The target is a transcriptional regulator from Actinomycetota.

Target sequence: MFDTDQYWVQAAPFRALVARFLDLTGLPWPLIARHAGVPPAVVHRLLYGRDGRAPGRIPSDCARRLLAVDETQLVRLARDRYR

Starting antibody Fv, numbered sequentially along each chain: VH: EVQLQQSGAELVRPGASVKLSCTASGFTFTRAYMHWVKQRPEQGLEWIGRIKPKNGIARYAPKFQDKATITADTSSNTAYLQLSSLTSEDTAVYYCTRVGIGTGNEFDYWGQGTTLTVSS VL: DIQMTQTTSSLSASLGDRVTISCRASQDVEKLVNWYQQKPDGTVKLLIYYASSLHSGVPSRFSGSGSGTDYSLTISNLEQEDIATYFCQQALYFPYTFGGGTKVEIK

Co-folded model of the target and the binder:
Amino acid sequence: MFDTDQYWVQAAPFRALVARFLDLTGLPWPLIARHAGVPPAVVHRLLYGRDGRAPGRIPSDCARRLLAVDETQLVRLARDRYR
Amino acid sequence: EVQLQQSGAELVRPGASVKLSCTASGFTFTRAYMHWVKQRPEQGLEWIGRIKPKNGIARYAPKFQDKATITADTSSNTAYLQLSSLTSEDTAVYYCTRVGIGTGNEFDYWGQGTTLTVSS
Amino acid sequence: DIQMTQTTSSLSASLGDRVTISCRASQDVEKLVNWYQQKPDGTVKLLIYYASSLHSGVPSRFSGSGSGTDYSLTISNLEQEDIATYFCQQALYFPYTFGGGTKVEIK
């Protein structure tokens, strides 16, 4: 019997990745979260931390979804939404 | 640390143009989004538009599309708002503000405002 | 464009009062609502972002709440320095839009 487990990975690369998406597009961060299929709370914590402290880790599923984002499609979304 | 220093008050005649400036310090200018906001006396705030200094691409509210031109000079860390064909409706205080690097979508630092008076 | 409506344009309250300022969006803005304070000298500062998150350095007597179309800012213990005009703003849709402002005075 084969189970899929959620595990935690280092957050810093994914904070940097979300920061890059914001830099490229200027999109509202909740729309970036929705596009990636990641809960808004996870992206909020990546950007703002909790009690001023950045998270050390995030769920592996969220990490995979953020990595799967196509920046070209994200840029197109920004142009179409803010034209 | 973060500072947005705006140019001084302007008194101009109708039909003229004016260029307001906003000089940034304390952050990486090219990685921010710089915004301009208009406030008429006793009025609310109106978003004019924004620019990404890194690529020079500006976007405007429809109301300001034919009134405003936003530019940036990355060598001097300065954003500009040019207003054309001035009328009394352009008499206002103009603020520059920013959306920070790697943060959300809030205007976390504001310039002190520049008063523009359009009078004959 | 999304209209942000602050139905109360001004209010008077006593020192120590709890003050609540309302803001309604013409459509769901998904909690991407910010609150700003403009002092009488024209100085503008961010208070609250994402409906309820307190900006760094802002006194804890300020709080925000809301979702969907209805949002509010609360000052739990009004102080003299809180004399200002308060604006809500949605940041989900371009053009960004602000409420008309609510001026708070001490009586």

All structures and outcomes below are computed by a structural model, so they are plausible predictions that no measurement has verified.

The first round makes the edit light F94N, in CDR-L3, where the phenylalanine rests against target Y82. Predicted binding is about the same, and the starting design is retained. The asparagine still lies against Y82, which suggests that this contact does not require an aromatic ring.

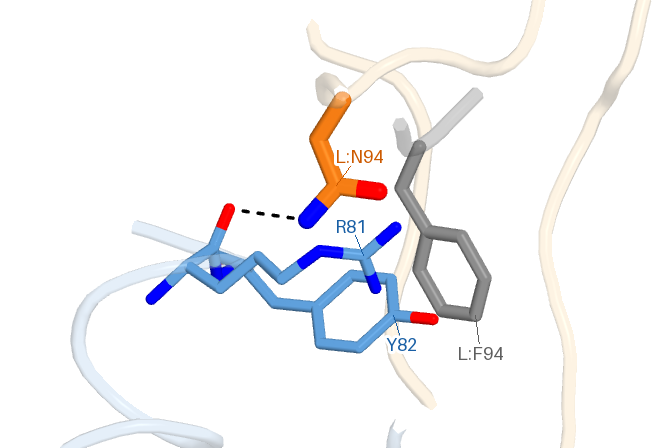
Light F94N beside target R81 and Y82, with the old side chain in gray, the new one in orange and target residues in blue. Here and below, any dashes link polar atoms that lie close in one sampled model; the discussion ignores those that don't recur across predictions.

Heavy T103Y enlarges a CDR-H3 threonine that only grazes target L22, L47 and Y48. Predicted binding is weaker, so the threonine stays. The tyrosine makes the same marginal contacts, leaving no clear explanation for the loss.

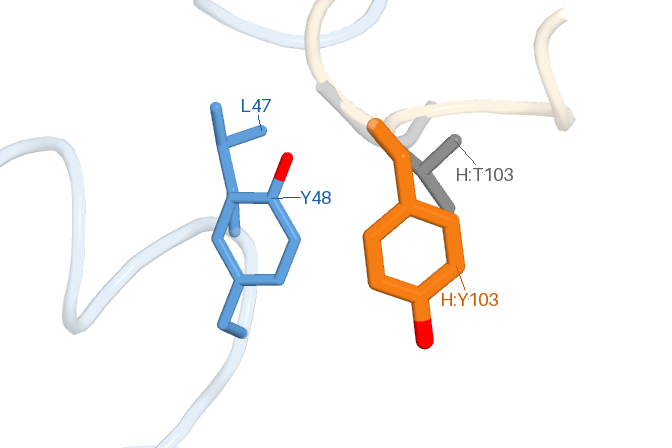
Heavy T103Y with target L47 and Y48.

In the same loop, heavy E106T replaces a glutamate that hydrogen-bonds to target Y48 and lies against it. The edit weakens predicted binding and is dropped. Threonine makes no steady contact with the target, probably because it is too short, and a new hydrogen bond from the heavy T103 backbone to target Y48 apparently does not compensate.

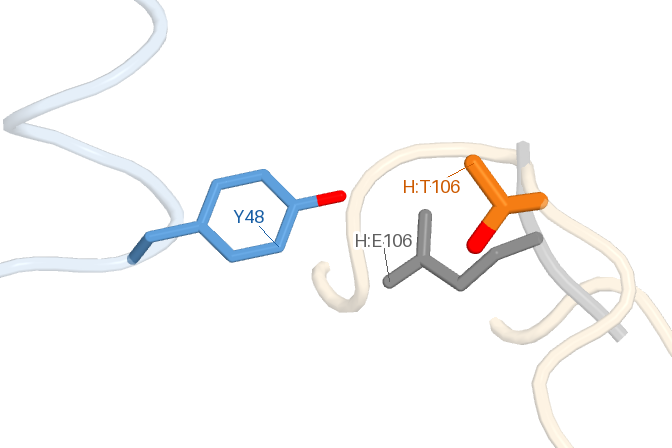
Heavy E106T with target Y48.

Light S53N changes a CDR-L2 serine that hydrogen-bonds to target H44. Predicted binding is stronger, and this becomes the best design so far. The asparagine packs against H44, as light Y49 now does, while light Y50 reaches target P40 and heavy R50 gains a hydrogen bond to target Y82. The larger polar side chain may fill the space beside the histidine better and help its neighbours settle.

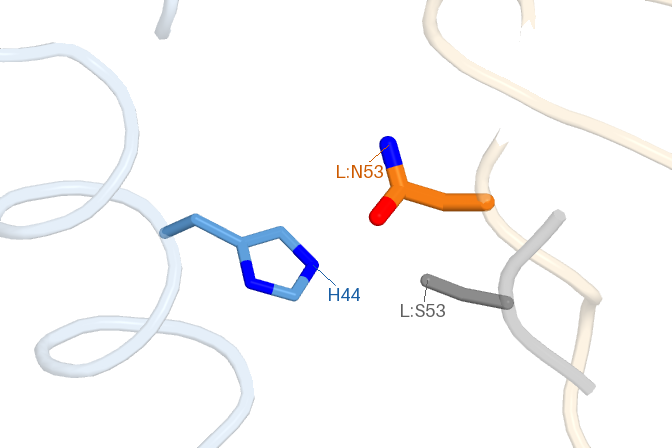
Light S53N with target H44.

The next round, heavy E106G, removes the side chain that bonds to and leans on target Y48. Compared with the best design so far, predicted binding is weaker, and the glutamate is kept. Glycine has no lasting target contact. Heavy N105 picks up hydrogen bonds to target W29 and Y48, heavy R31 replaces heavy K52 and K54 in pairing with target D23, and heavy R50 loses its bond to target Y82. The missing glutamate contact is again a likely cause, perhaps compounded by a looser loop.

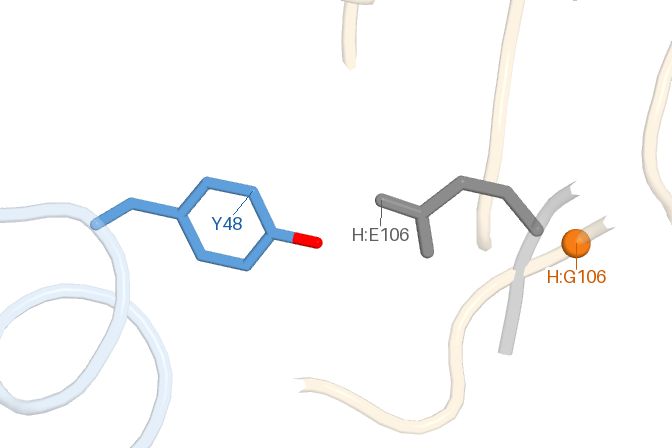
Heavy E106G with target Y48.

Heavy G104Y puts an aromatic ring on a glycine that brushes target L22, G26, L27, P28 and W29. Predicted binding is far weaker, and the edit is discarded. The variant cannot be placed reliably on the target, so its contacts are unknown. Tyrosine may simply be too large for the space.

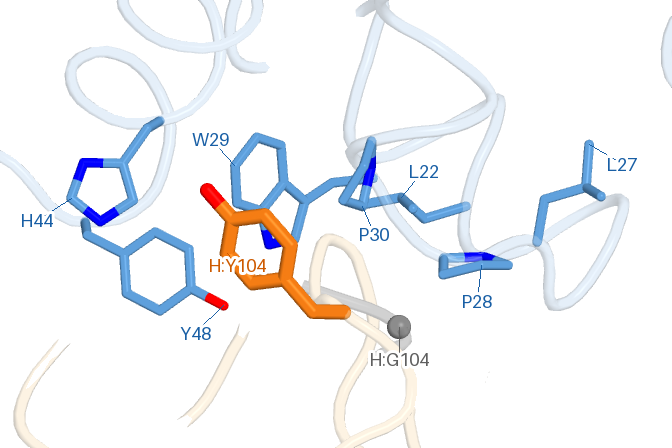
Heavy G104Y laid onto the earlier design's pose, with target L22, L27, P28, W29, P30, H44 and Y48.

Light F94L exchanges the phenylalanine, which at this stage touches target R81 and Y82 and shares a backbone hydrogen bond with R81. The result is stronger predicted binding, and the edit is carried forward. Leucine preserves those contacts and adds a backbone bond to target R83. Light Y96 now meets target R81 and heavy R59 bonds to the backbone of target A78 and A79's counterpart in this sequence, R79, although heavy R50 releases target Y82. A smaller hydrophobic side chain seems to let the target's C-terminal tail lie closer to CDR-L3.

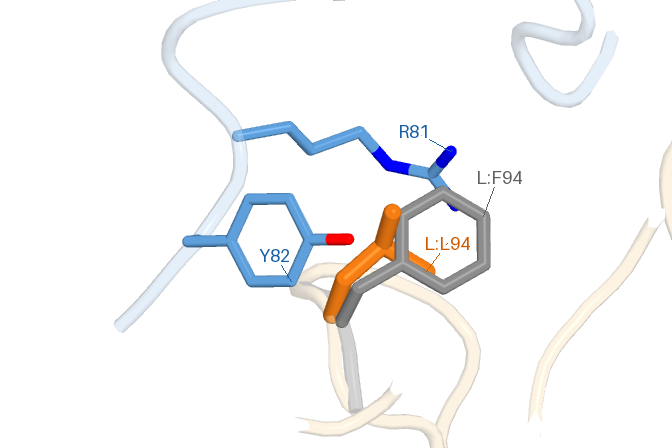
Light F94L with target R81 and Y82.

Heavy G104N gives an amide side chain to the glycine lying loosely by target L22, G26, L27 and P28. Predicted binding becomes stronger, and the edit joins the best design so far. The asparagine hydrogen-bonds to the backbone of target L22 and L27 and nestles against both and G26, while light L32 loses contact with target L31. An amide can both donate and accept hydrogen bonds, and this compact one appears to reach exposed backbone in a space too tight for tyrosine.

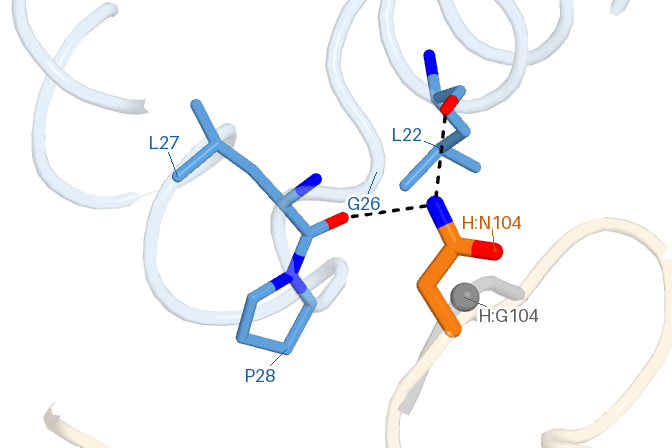
Heavy G104N with target L22, G26, L27 and P28.

Light Y49F removes the hydroxyl from a framework tyrosine that hydrogen-bonds to target H44 and packs against H44 and Y48. Predicted binding is much weaker, so the tyrosine remains. Phenylalanine holds on to target Y48 alone, and light D1 and Y93 lose their bonds to target R83. The hydroxyl probably anchors the ring at the histidine, and may help set the wider pose.

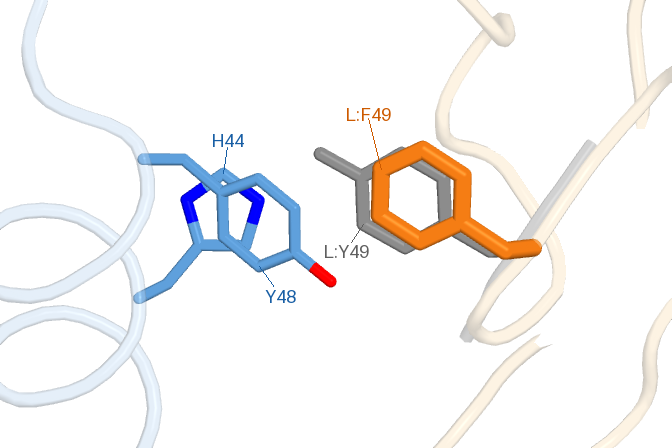
Light Y49F with target H44 and Y48.

Heavy G102S alters a CDR-H3 glycine in faint contact with target L22 and L47. This makes predicted binding far weaker and is not adopted. The serine itself hardly engages the target. Despite some new packing nearby, heavy T103 loses its backbone bond to target W29, and heavy N104 loses its bond to target L22 and its contact with G26. Glycine may permit a loop shape that positions these neighbours.

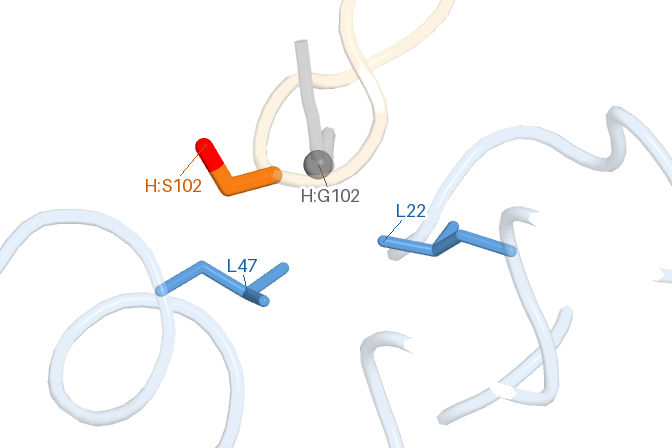
Heavy G102S with target L22 and L47.

In CDR-H1, heavy R31K swaps an arginine that only skims target D23. Predicted binding is essentially unchanged, and the arginine stays. Lysine keeps the charge and is equally peripheral, which probably explains the tolerance.

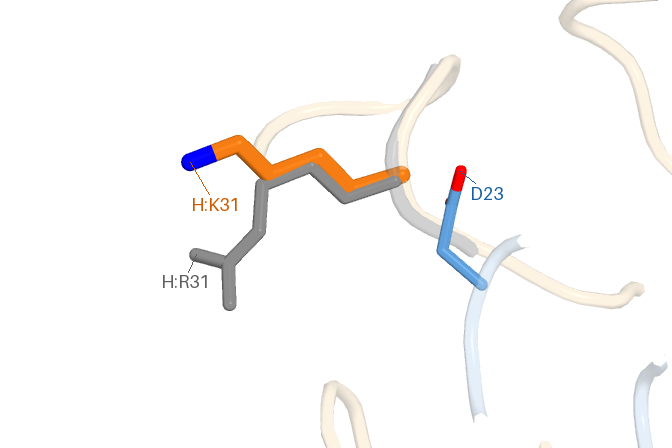
Heavy R31K with target D23.

Light L94D introduces a negative charge where leucine touches target R81 and Y82 and forms backbone bonds with R81 and R83. Weaker predicted binding follows, and leucine is retained. The aspartate forms a salt bridge with target R81 and keeps the backbone bond to it, but no longer packs against it. Bonds to target R83 disappear from this position and from light D1 and Y93. The charge pair apparently matters less than a close fit along the tail.

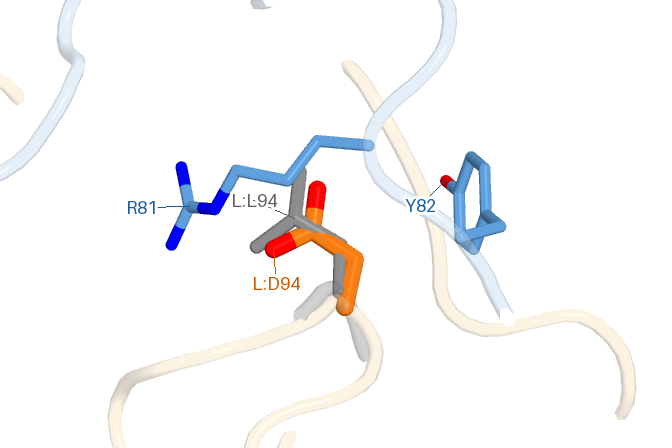
Light L94D with target R81 and Y82.

Heavy E106F substitutes an aromatic ring for the glutamate that contacts and hydrogen-bonds to target Y48. Predicted binding is far weaker, and the edit is set aside. The ring still rests on Y48 but cannot supply the hydrogen bond, and light Y50 parts from target P40. Together with the threonine and glycine variants, this suggests that the position needs both reach and a hydrogen-bond acceptor.

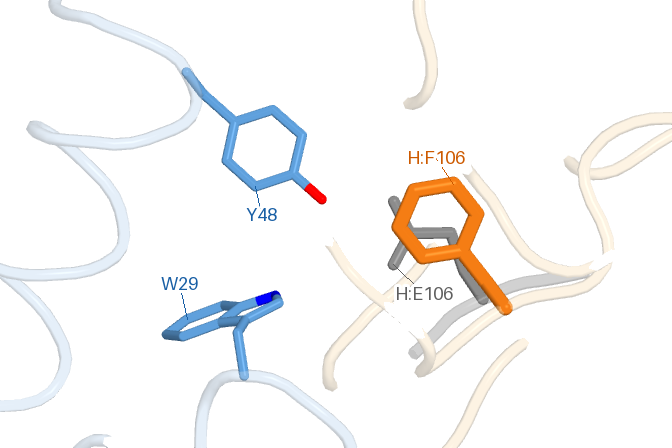
Heavy E106F with target W29 and Y48.

Heavy N105D makes an acid of the asparagine resting on target P28. Predicted binding comes out weaker, so the asparagine is kept. The aspartate adds packing with target W29 and P30 and hydrogen bonds to W29 and Y48. However, heavy E106 stops packing against target Y48, light N53 loses a bond to target H44, and light D1 loses its bond to target R83. Adjacent acids may compete for the same tyrosine, so that local gains come at a greater cost elsewhere.

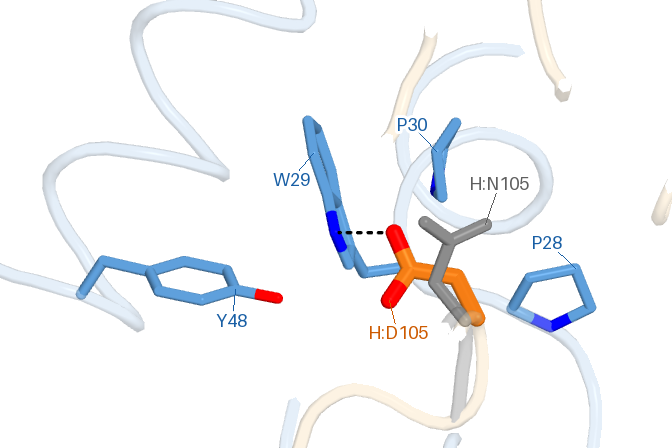
Heavy N105D with target P28, W29, P30 and Y48.

Light Y50F removes the hydroxyl from a CDR-L2 tyrosine lying against target W29, P30 and P40. There is little change in predicted binding, and the best design so far stands. Phenylalanine keeps all of these contacts, so the ring seems to do the work here, whereas light Y49 also appears to need its hydroxyl.

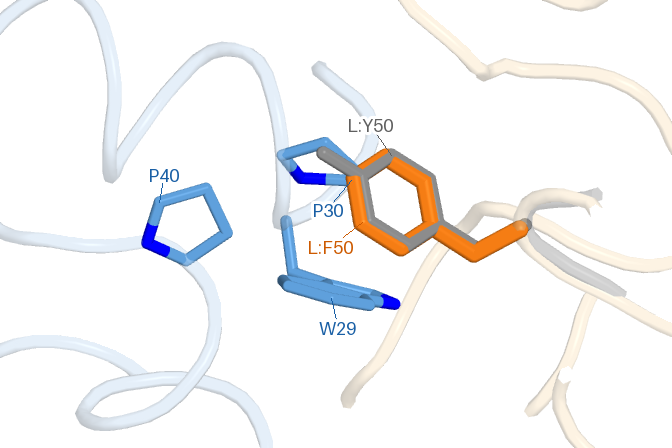
Light Y50F with target W29, P30 and P40.

Heavy K54Y replaces a CDR-H2 lysine that forms a salt bridge with target D23. With tyrosine, predicted binding is much weaker, and the lysine stays. The ring finds no stable partner, and heavy P62 and light D1 and Y93 lose contacts with target Y82 or R83. Losing the charge pair is the likely cause, possibly with a shift that loosens the tail.

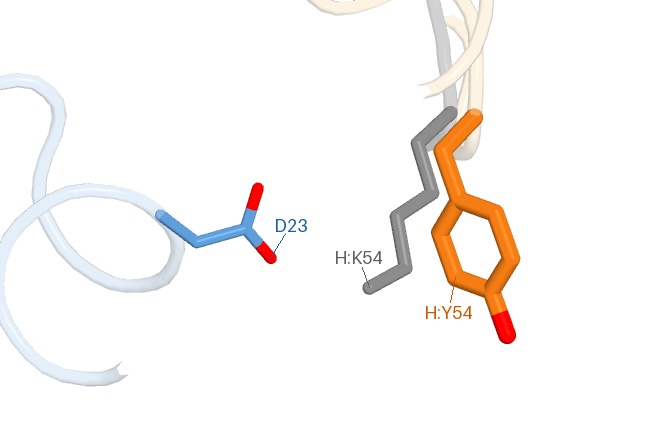
Heavy K54Y with target D23.

Heavy N104K places a long, charged side chain where asparagine bonds to the backbone of target L22 and L27 and touches G26. Predicted binding is far weaker, and the edit is not kept. Lysine gives up those contacts and lies against target Y48, while heavy R59 and Y60 lose their bonds to target A78 and Y82, respectively. Like tyrosine, it is probably too large for the site that asparagine occupies.

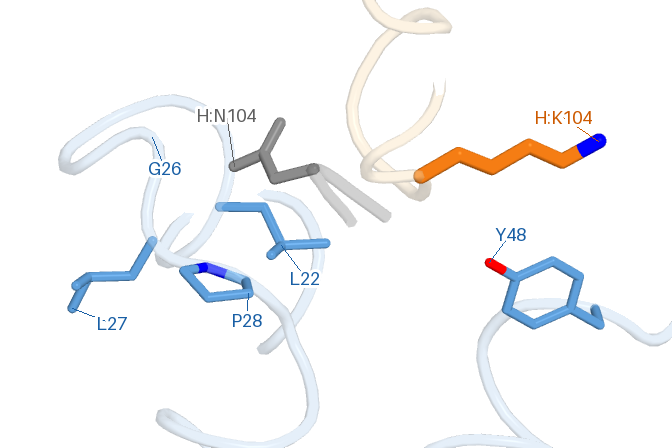
Heavy N104K with target L22, G26, L27, P28 and Y48.

The best design overall combines light S53N, light F94L and heavy G104N. Its predicted binding is far stronger than that of the starting design, and its interface is modelled with confidence.

Final sequence: VH: EVQLQQSGAELVRPGASVKLSCTASGFTFTRAYMHWVKQRPEQGLEWIGRIKPKNGIARYAPKFQDKATITADTSSNTAYLQLSSLTSEDTAVYYCTRVGIGTNNEFDYWGQGTTLTVSS VL: DIQMTQTTSSLSASLGDRVTISCRASQDVEKLVNWYQQKPDGTVKLLIYYASNLHSGVPSRFSGSGSGTDYSLTISNLEQEDIATYFCQQALYLPYTFGGGTKVEIK

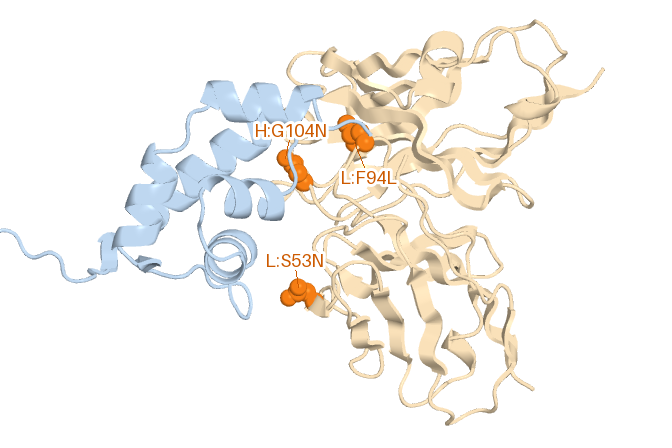
The whole final complex, with the target in pale blue, the binder in pale orange and side chains that differ from the start as orange spheres.

Against this target, the predictions favor modestly sized side chains that allow hydrogen bonds to its backbone. Asparagine at heavy 104 engages target L22 and L27, and leucine at light 94 accommodates the tail from target R81 to R83. Around target H44 and Y48, they favor polar groups combined with packing: asparagine at light 53, tyrosine at light 49 and glutamate at heavy 106. They also favor a positive charge at heavy 54 facing target D23, and glycine at heavy 102. Either tyrosine or phenylalanine serves at light 50, and either arginine or lysine at heavy 31.

The edits to avoid, by the same predictions, are bulky side chains at heavy 103 or 104, even a serine at heavy 102, and aspartate at light 94 or heavy 105. Giving up the polar contacts of light Y49, heavy K54 or heavy E106 is also expected to weaken binding, even when an aromatic ring occupies the position.